# Mutating a minibinder against the toxin RelE

The starting design is a 65-residue minibinder that lays its first two helices against the addiction module toxin RelE from Methylobacteriaceae.

Target sequence: MRIYATSAFARLAGKEGVSDADLIDAVERAERGQIDGPIGKLLIKQRIARPAQGRARGFRAILAHKVGEVVVFLYLFPKSARANLTGPERAAYQDYAETLTRHTEADFARLVAERGWRQIG

Starting design: MSKEEIDEIFDEFEKLFEKYKKKLEEKGNKKKLKELMKMYFAFQEADADEKEKILKIFKIIFKEQ

Predicted structure:
């Protein structure tokens, strides 16, 4: 299982103090079929758990998820109110998720090494 | 390009992305929203020099305020 974050996601997660452990937990839950909102087979909305008590102030993320193979964290948002994607926005995320599942390990390694992406775990 | 310059490009891009997305959603402009999202994804995969070029084009296409 390979876990990546886009450059924008990685940057915002760092600013907000979202740890790699928080992201790994979100992926492990998704691998067990425990997701906050299915958007499609390759695209999910997922809660980022915070061990501290801030339940109403939690984060959510949009993930490209090919079960057992690859996860890419695409978008981080701090409140559930921002979880409502517009139709065009959702379609664009869906198209990109499909593209990402066809990226090779070498493509992701280049993105991590050279383009500000992160590999988690 | 320095780390500080790259961070500034990111900060400006993210700020403008959210601003333009909100405006286009309010107008219901589906075609421009799709174009906006494609540029957002291209930005994620671009190297530093290309990120700067994408930001400049982004402002032109979406009429930076």
């Amino acid at each position: 299982m390979r876990i990546y974050a886009t450059s924008a996601f990685a940057r915002l997660a760092g600013k907000e103090g979202v740890s790699d452990a928080d992201l790994i937990d979100a992926v492990e839950r998704a691998e067990r079929g425990q997701i906050d909102g299915p958007i499609g087979k390759l695209l999910i909305k997922q809660r980022i758990a915070r061990p501290a008590q801030g339940r109403a102030r939690g984060f959510r993320a949009i993930l490209a998820h090919k079960v057992g193979e690859v996860v890419v964290f695409l978008y981080l948002f701090p409140k559930s109110a921002r979880a409502n994607l517009t139709g065009p926005e959702r379609a664009a995320y869906q198209d990109y998720a499909e593209t990402l599942t066809r990226h090779t390990e070498a493509d992701f390694a280049r993105l991590v090494a050279e383009r500000g992406w992160r590999q988690i775990g | 390009m320095s780390k500080e310059e790259i961070d500034e490009i990111f900060d400006e891009f993210e700020k403008l992305f959210e601003k333009y997305k909100k405006k286009l959603e309010e107008k219901g402009n589906k075609k421009k929203l799709k174009e906006l999202m494609k540029m957002y994804f291209a930005f994620q995969e671009a190297d530093a020099d290309e990120k700067e070029k994408i930001l400049k084009i982004f402002k032109i296409i979406f009429k930076e305020q």

Binder helix 1 runs past the target's Arg11, Lys15, Tyr75 and Glu89. Helix 2 lies along the target helix bearing Pro88, Ala92, Tyr93 and Tyr96, and ends near the target's Arg115 and Trp117.

All structures and outcomes here are computed predictions, plausible but untested by experiment. Every mutation is in the binder, and each mutant is built on and compared with the incumbent, the best design so far.

## 1. Position 41

With glutamine in place of Phe41, the mutant scores far below the starting design. The helix 2 phenylalanine rests against target Ala92, Tyr93 and Tyr96. Glutamine keeps Tyr96 and hydrogen-bonds to the Ala92 backbone but loses Tyr93, suggesting that a polar amide is a poor substitute on this hydrophobic patch.

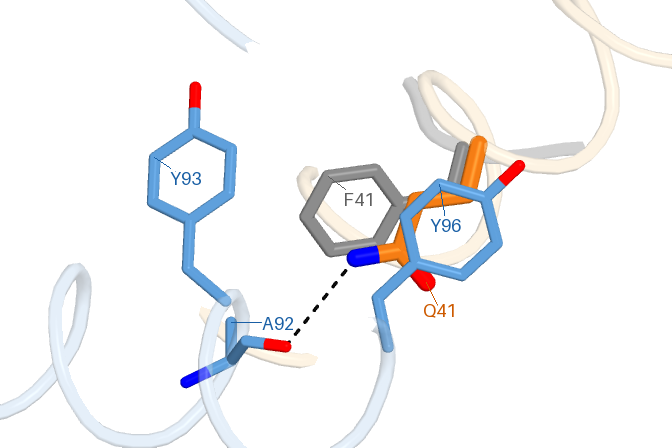
Glutamine (orange) in place of Phe41 (gray), with target Ala92, Tyr93 and Tyr96 (blue). Here and below, any dashes link polar atoms that lie close in one sampled model; only those that persist from model to model count as bonds in the text.

## 2. Positions 11 and 45

Glutamate in place of Asp11, with serine in place of Glu45, comes out far behind in the prediction. In the incumbent, Asp11 forms salt bridges with target Arg11 and Lys15, while Glu45 hydrogen-bonds to target Tyr96 and His103. The mutant cannot be placed reliably, so its contacts are unknown.

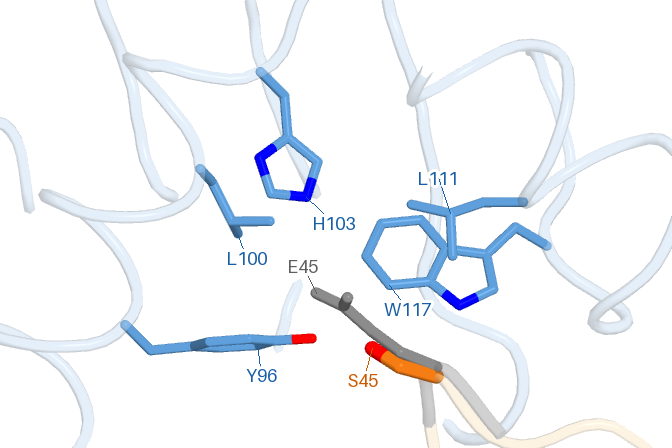
Serine in place of Glu45, with target Tyr96, His103 and Leu111.

## 3. Position 45

With only serine in place of Glu45, the modelled interface deteriorates sharply. The backbone hydrogen bond to target Arg115 survives, but the bonds to Tyr96 and His103 disappear, as does packing against Tyr96 and Leu111. Serine is probably too short, and it may account for the previous result too.

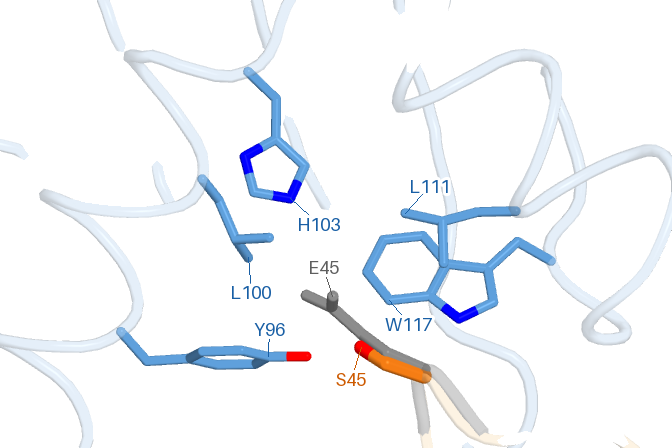
Serine in place of Glu45, beside target Tyr96, His103 and Leu111.

## 4. Position 7

Asparagine in place of Asp7 leaves the prediction essentially unchanged. On helix 1, a salt bridge to target Arg11 becomes a neutral hydrogen bond, so this charge appears dispensable. The starting design remains the incumbent.

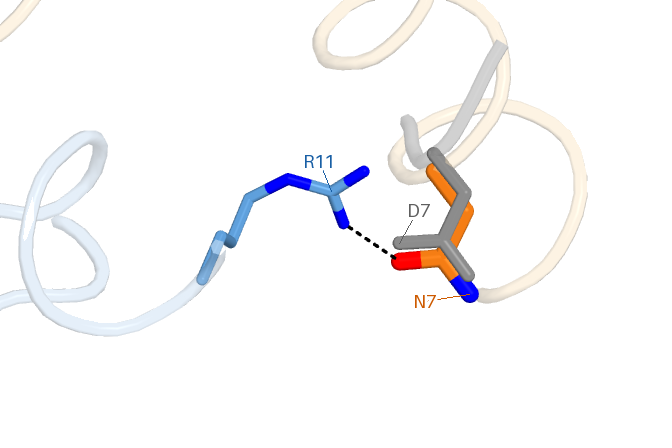
Asparagine in place of Asp7, with target Arg11.

## 5. Positions 11 and 21

Tyrosine in place of Asp11, with methionine in place of Lys21, is expected to reduce affinity. Tyrosine only grazes target Arg11, giving up the salt bridges to Arg11 and Lys15. Methionine still lies against target Glu89 but forfeits the salt bridge there and the hydrogen bond to Tyr75. Either loss could be responsible.

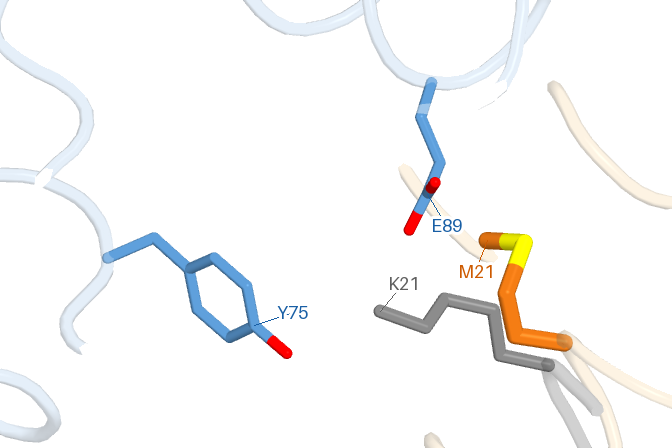
Methionine in place of Lys21, with target Tyr75 and Glu89.

## 6. Position 25

For isoleucine in place of Glu25, the predicted effect is positive. The helix 1 glutamate touches target Thr86 but sits close to the like-charged Glu89. Isoleucine packs against both, plausibly removing a repulsion while adding nonpolar contact. This mutant becomes the incumbent.

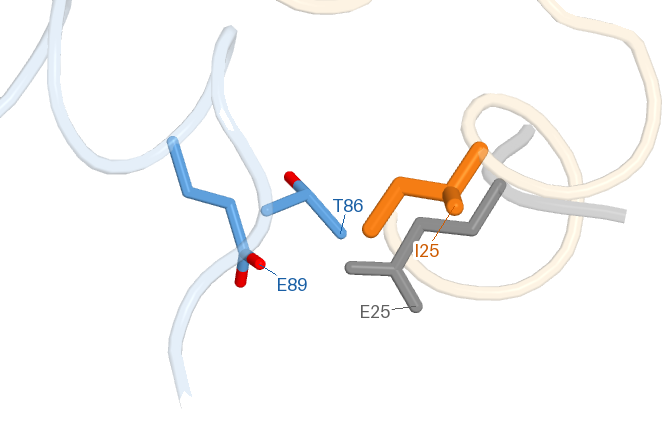
Isoleucine in place of Glu25, with target Thr86 and Glu89.

## 7. Position 34

Tyrosine in place of Lys34 scores above the incumbent and is carried forward. The helix 2 lysine has no stable partner, whereas tyrosine covers target Ala91 and Ala92 and hydrogen-bonds to Asp95. Small alanines leave room for a ring, and the added packing probably helps. Contact with target Glu89 also shifts from binder Ile25 to Leu33 and Met37.

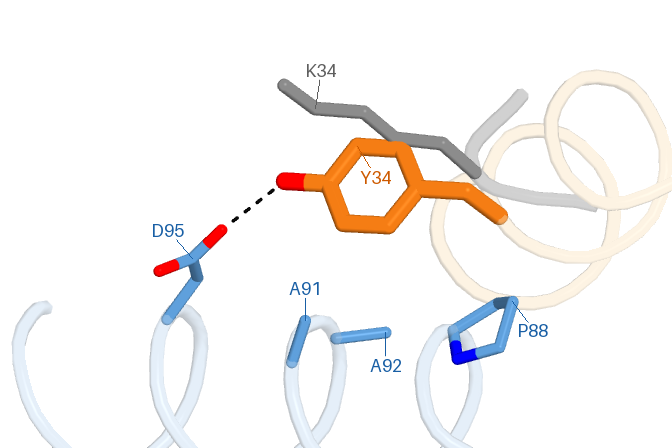
Tyrosine in place of Lys34, with target Ala91, Ala92 and Asp95.

## 8. Position 7

On the new incumbent, asparagine in place of Asp7 again makes no appreciable predicted difference. A hydrogen bond to target Arg11 seems to serve as well as the salt bridge, and aspartate stays.

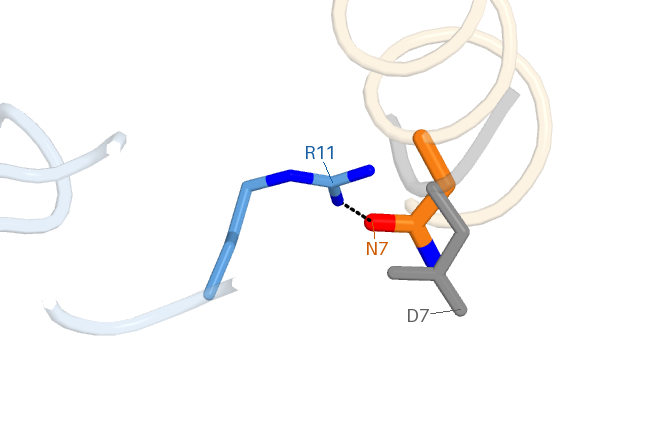
Asparagine in place of Asp7, beside target Arg11.

## 9. Positions 10 and 14

With methionine in place of Phe10 and isoleucine in place of Glu14, the modelled interface improves. Methionine keeps the ring's contacts with target Ser7 and Arg11 but releases Ala8. Isoleucine trades a salt bridge to target Lys15 for packing against Ala8 and Arg11, and binder Asp11 now packs against Lys15. Better nonpolar coverage by helix 1 may explain the gain, though neither mutation can be credited alone. Both are carried forward.

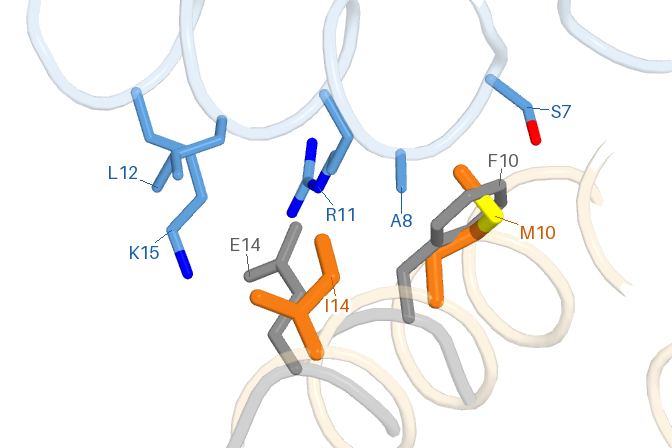
Methionine in place of Phe10 and isoleucine in place of Glu14, with target Ser7, Ala8, Arg11 and Lys15.

## 10. Position 44

Asparagine in place of Gln44 scores level with the incumbent and is not kept. The shorter amide on helix 2 adds hydrogen bonds around target Thr6 and Ser7 but stops packing against Ala8 and Trp117. These changes may offset each other.

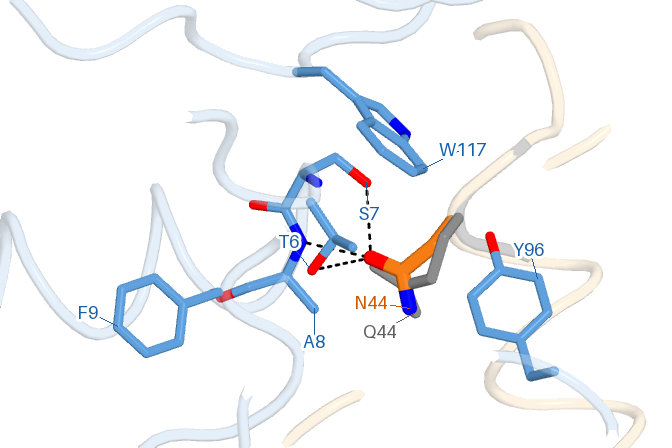
Asparagine in place of Gln44, with target Thr6, Ser7, Ala8 and Trp117.

## 11. Position 7

The predicted effect of glutamate in place of Asp7 is neutral. Both acids pack against target Arg11 and form a salt bridge with it, the flexible arginine presumably accommodating either length. Aspartate is retained.

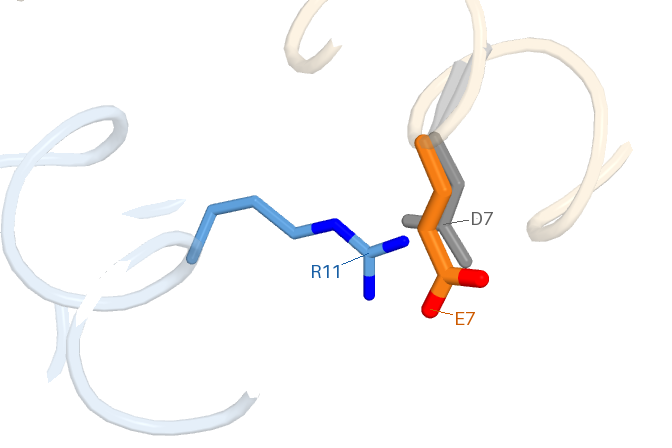
Glutamate in place of Asp7, with target Arg11.

## 12. Positions 34 and 45

Phenylalanine in place of Tyr34, with histidine in place of Glu45, comes out even in the prediction. Phenylalanine loses the bond to target Asp95 but keeps Ala91 and Ala92 and reaches Pro88. Histidine retains target Tyr96 and Leu111, exchanging the His103 bond for packing against Trp117. Each may be compensating for its own loss, and neither is adopted.

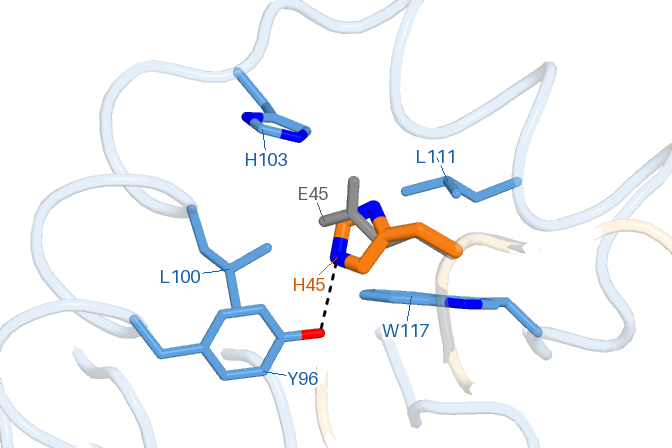
Histidine in place of Glu45, with target Tyr96, His103, Leu111 and Trp117.

## 13. Position 34

Methionine in place of Tyr34 is expected to leave affinity about the same. It lies against target Pro88 and Ala92, without Ala91 or Asp95. Nonpolar coverage therefore seems to matter more than the ring or its hydroxyl. Tyrosine stays.

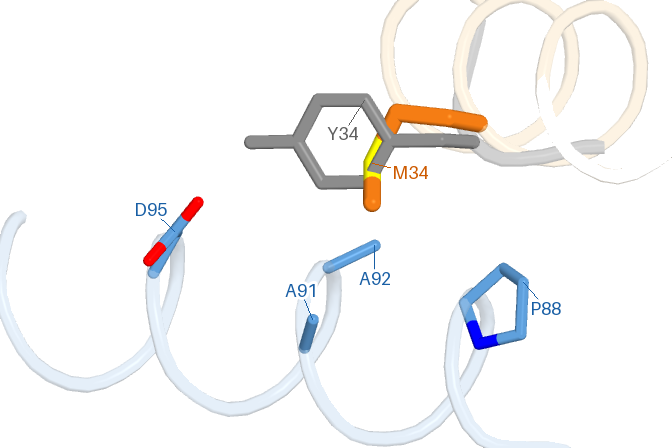
Methionine in place of Tyr34, with target Pro88, Ala91, Ala92 and Asp95.

## 14. Position 21

Tyrosine in place of Lys21 comes out behind in the prediction. It hydrogen-bonds to target Arg82 and Glu89, but the Glu89 salt bridge and the Tyr75 bond are gone. Neighbouring contacts also rearrange, with binder Ile25 leaving target Thr86. As with methionine earlier, losing the positive charge may be the cost.

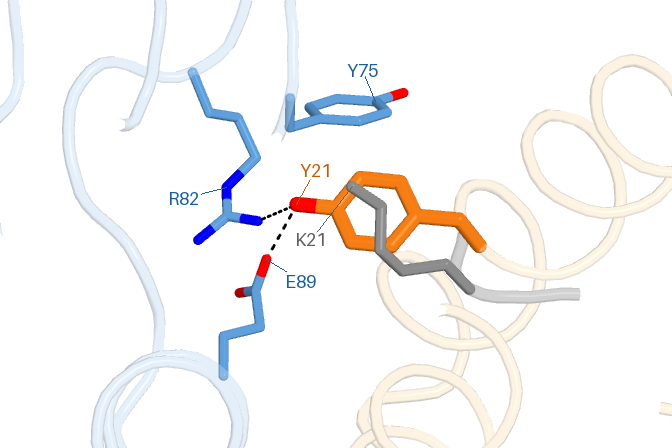
Tyrosine in place of Lys21, with target Tyr75, Arg82 and Glu89.

## 15. Positions 41 and 43

With leucine in place of Phe41 and glutamine in place of Phe43, the predicted effect is strongly negative. No dependable binding arrangement emerges. In the incumbent, Phe43 only brushes target Ser7, so disturbed packing at position 41 is a natural suspect, but Phe43 could also support the binder's own fold.

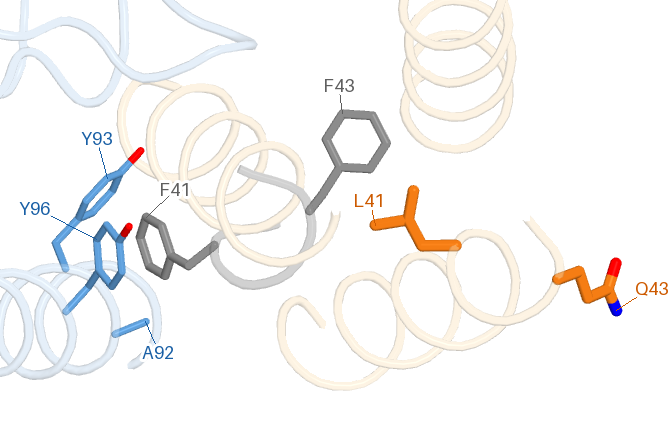
Leucine in place of Phe41 and glutamine in place of Phe43, overlaid on the incumbent's pose, with target Ala92, Tyr93 and Tyr96.

## 16. Position 18

Alanine in place of Glu18 scores on a par with the incumbent, which stands. Helix 1 loses the glutamate's hydrogen bond and packing with target Tyr75. New contacts, from binder Ile14 to target Leu12 and binder Tyr40 to the target's Leu74 backbone, may compensate.

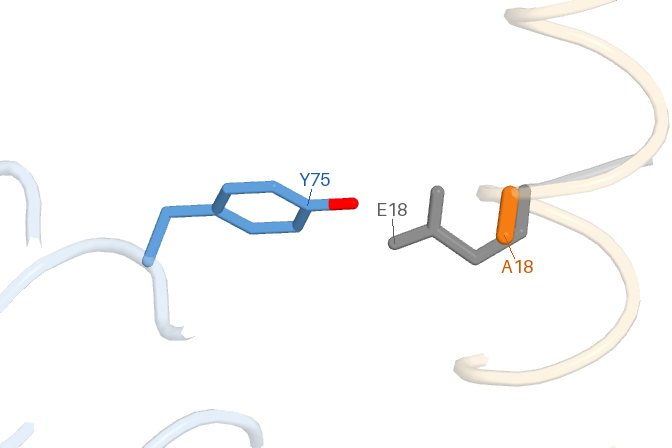
Alanine in place of Glu18, with target Tyr75.

## 17. Positions 17 and 45

The modelled interface deteriorates with valine in place of Phe17 and lysine in place of Glu45. On helix 1, the smaller valine no longer reaches target Tyr75. Lysine keeps target His103 and Leu111 and gains Trp117, but, like serine, loses Tyr96. The two effects cannot be separated.

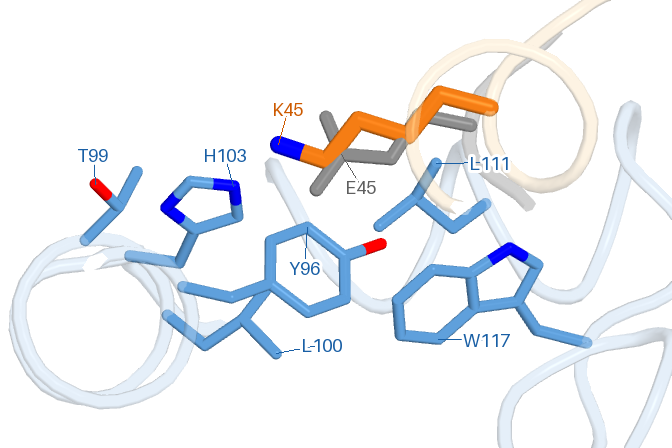
Lysine in place of Glu45, with target Tyr96, His103, Leu111 and Trp117.

## 18. Positions 41 and 46

Methionine in place of Phe41, with glutamate in place of Ala46, produces no clear change in the prediction. Methionine loses target Ala92 but still spans Tyr93 and Tyr96, suggesting that a long nonpolar chain can stand in for the ring. Loop position 46 remains at the fringe of target Arg115. Neither mutation is kept.

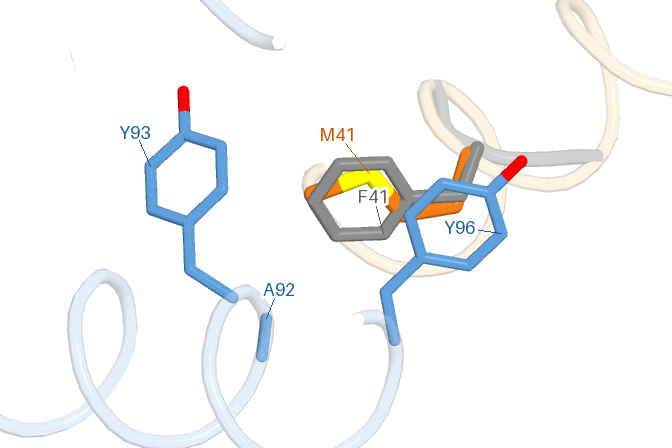
Methionine in place of Phe41, with target Ala92, Tyr93 and Tyr96.

## 19. Position 45

Glutamine in place of Glu45 roughly ties with the incumbent in the prediction and is not adopted. It loses packing against target Leu111 but preserves the hydrogen bonds to Tyr96 and His103. Reach and hydrogen bonding appear to matter more here than negative charge.

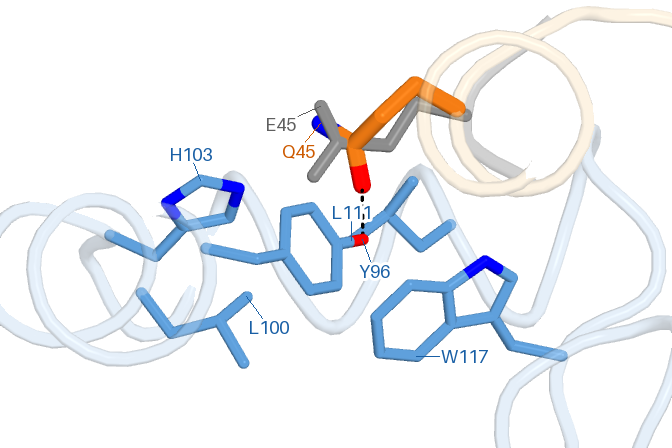
Glutamine in place of Glu45, with target Tyr96, His103 and Leu111.

## What the target wants from a binder

The best design is mutant 9, carrying methionine in place of Phe10, isoleucine in place of Glu14 and of Glu25, and tyrosine in place of Lys34. It scores far above the starting design, and its interface is predicted with confidence.

Final design: MSKEEIDEIMDEFIKLFEKYKKKLIEKGNKKKLYELMKMYFAFQEADADEKEKILKIFKIIFKEQ

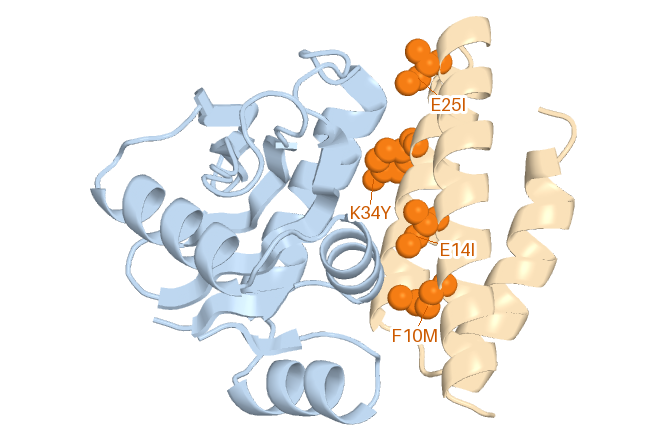
The final complex, with the target pale blue, the binder pale orange and the side chains that differ from the start as orange spheres.

On helix 2, the predictions favor phenylalanine, or possibly methionine, at position 41 against target Tyr93 and Tyr96. Position 45 suits a side chain that reaches and hydrogen-bonds to target Tyr96, such as glutamate or glutamine. Position 34 prefers a large hydrophobic residue over target Ala92, and position 44 accepts either amide beside target Ser7.

On helix 1, they favor lysine at 21 and isoleucine at 25 near target Glu89, and the pairing of Met10 with Ile14 around target Ala8 and Arg11. Asp11 and Phe17 are sensible to keep, although neither is changed in isolation. Positions 7 and 18 tolerate the substitutions tried.

The predictions argue against glutamine at 41, a short side chain at 45, an acid at 25, and giving up the positive charge at 21.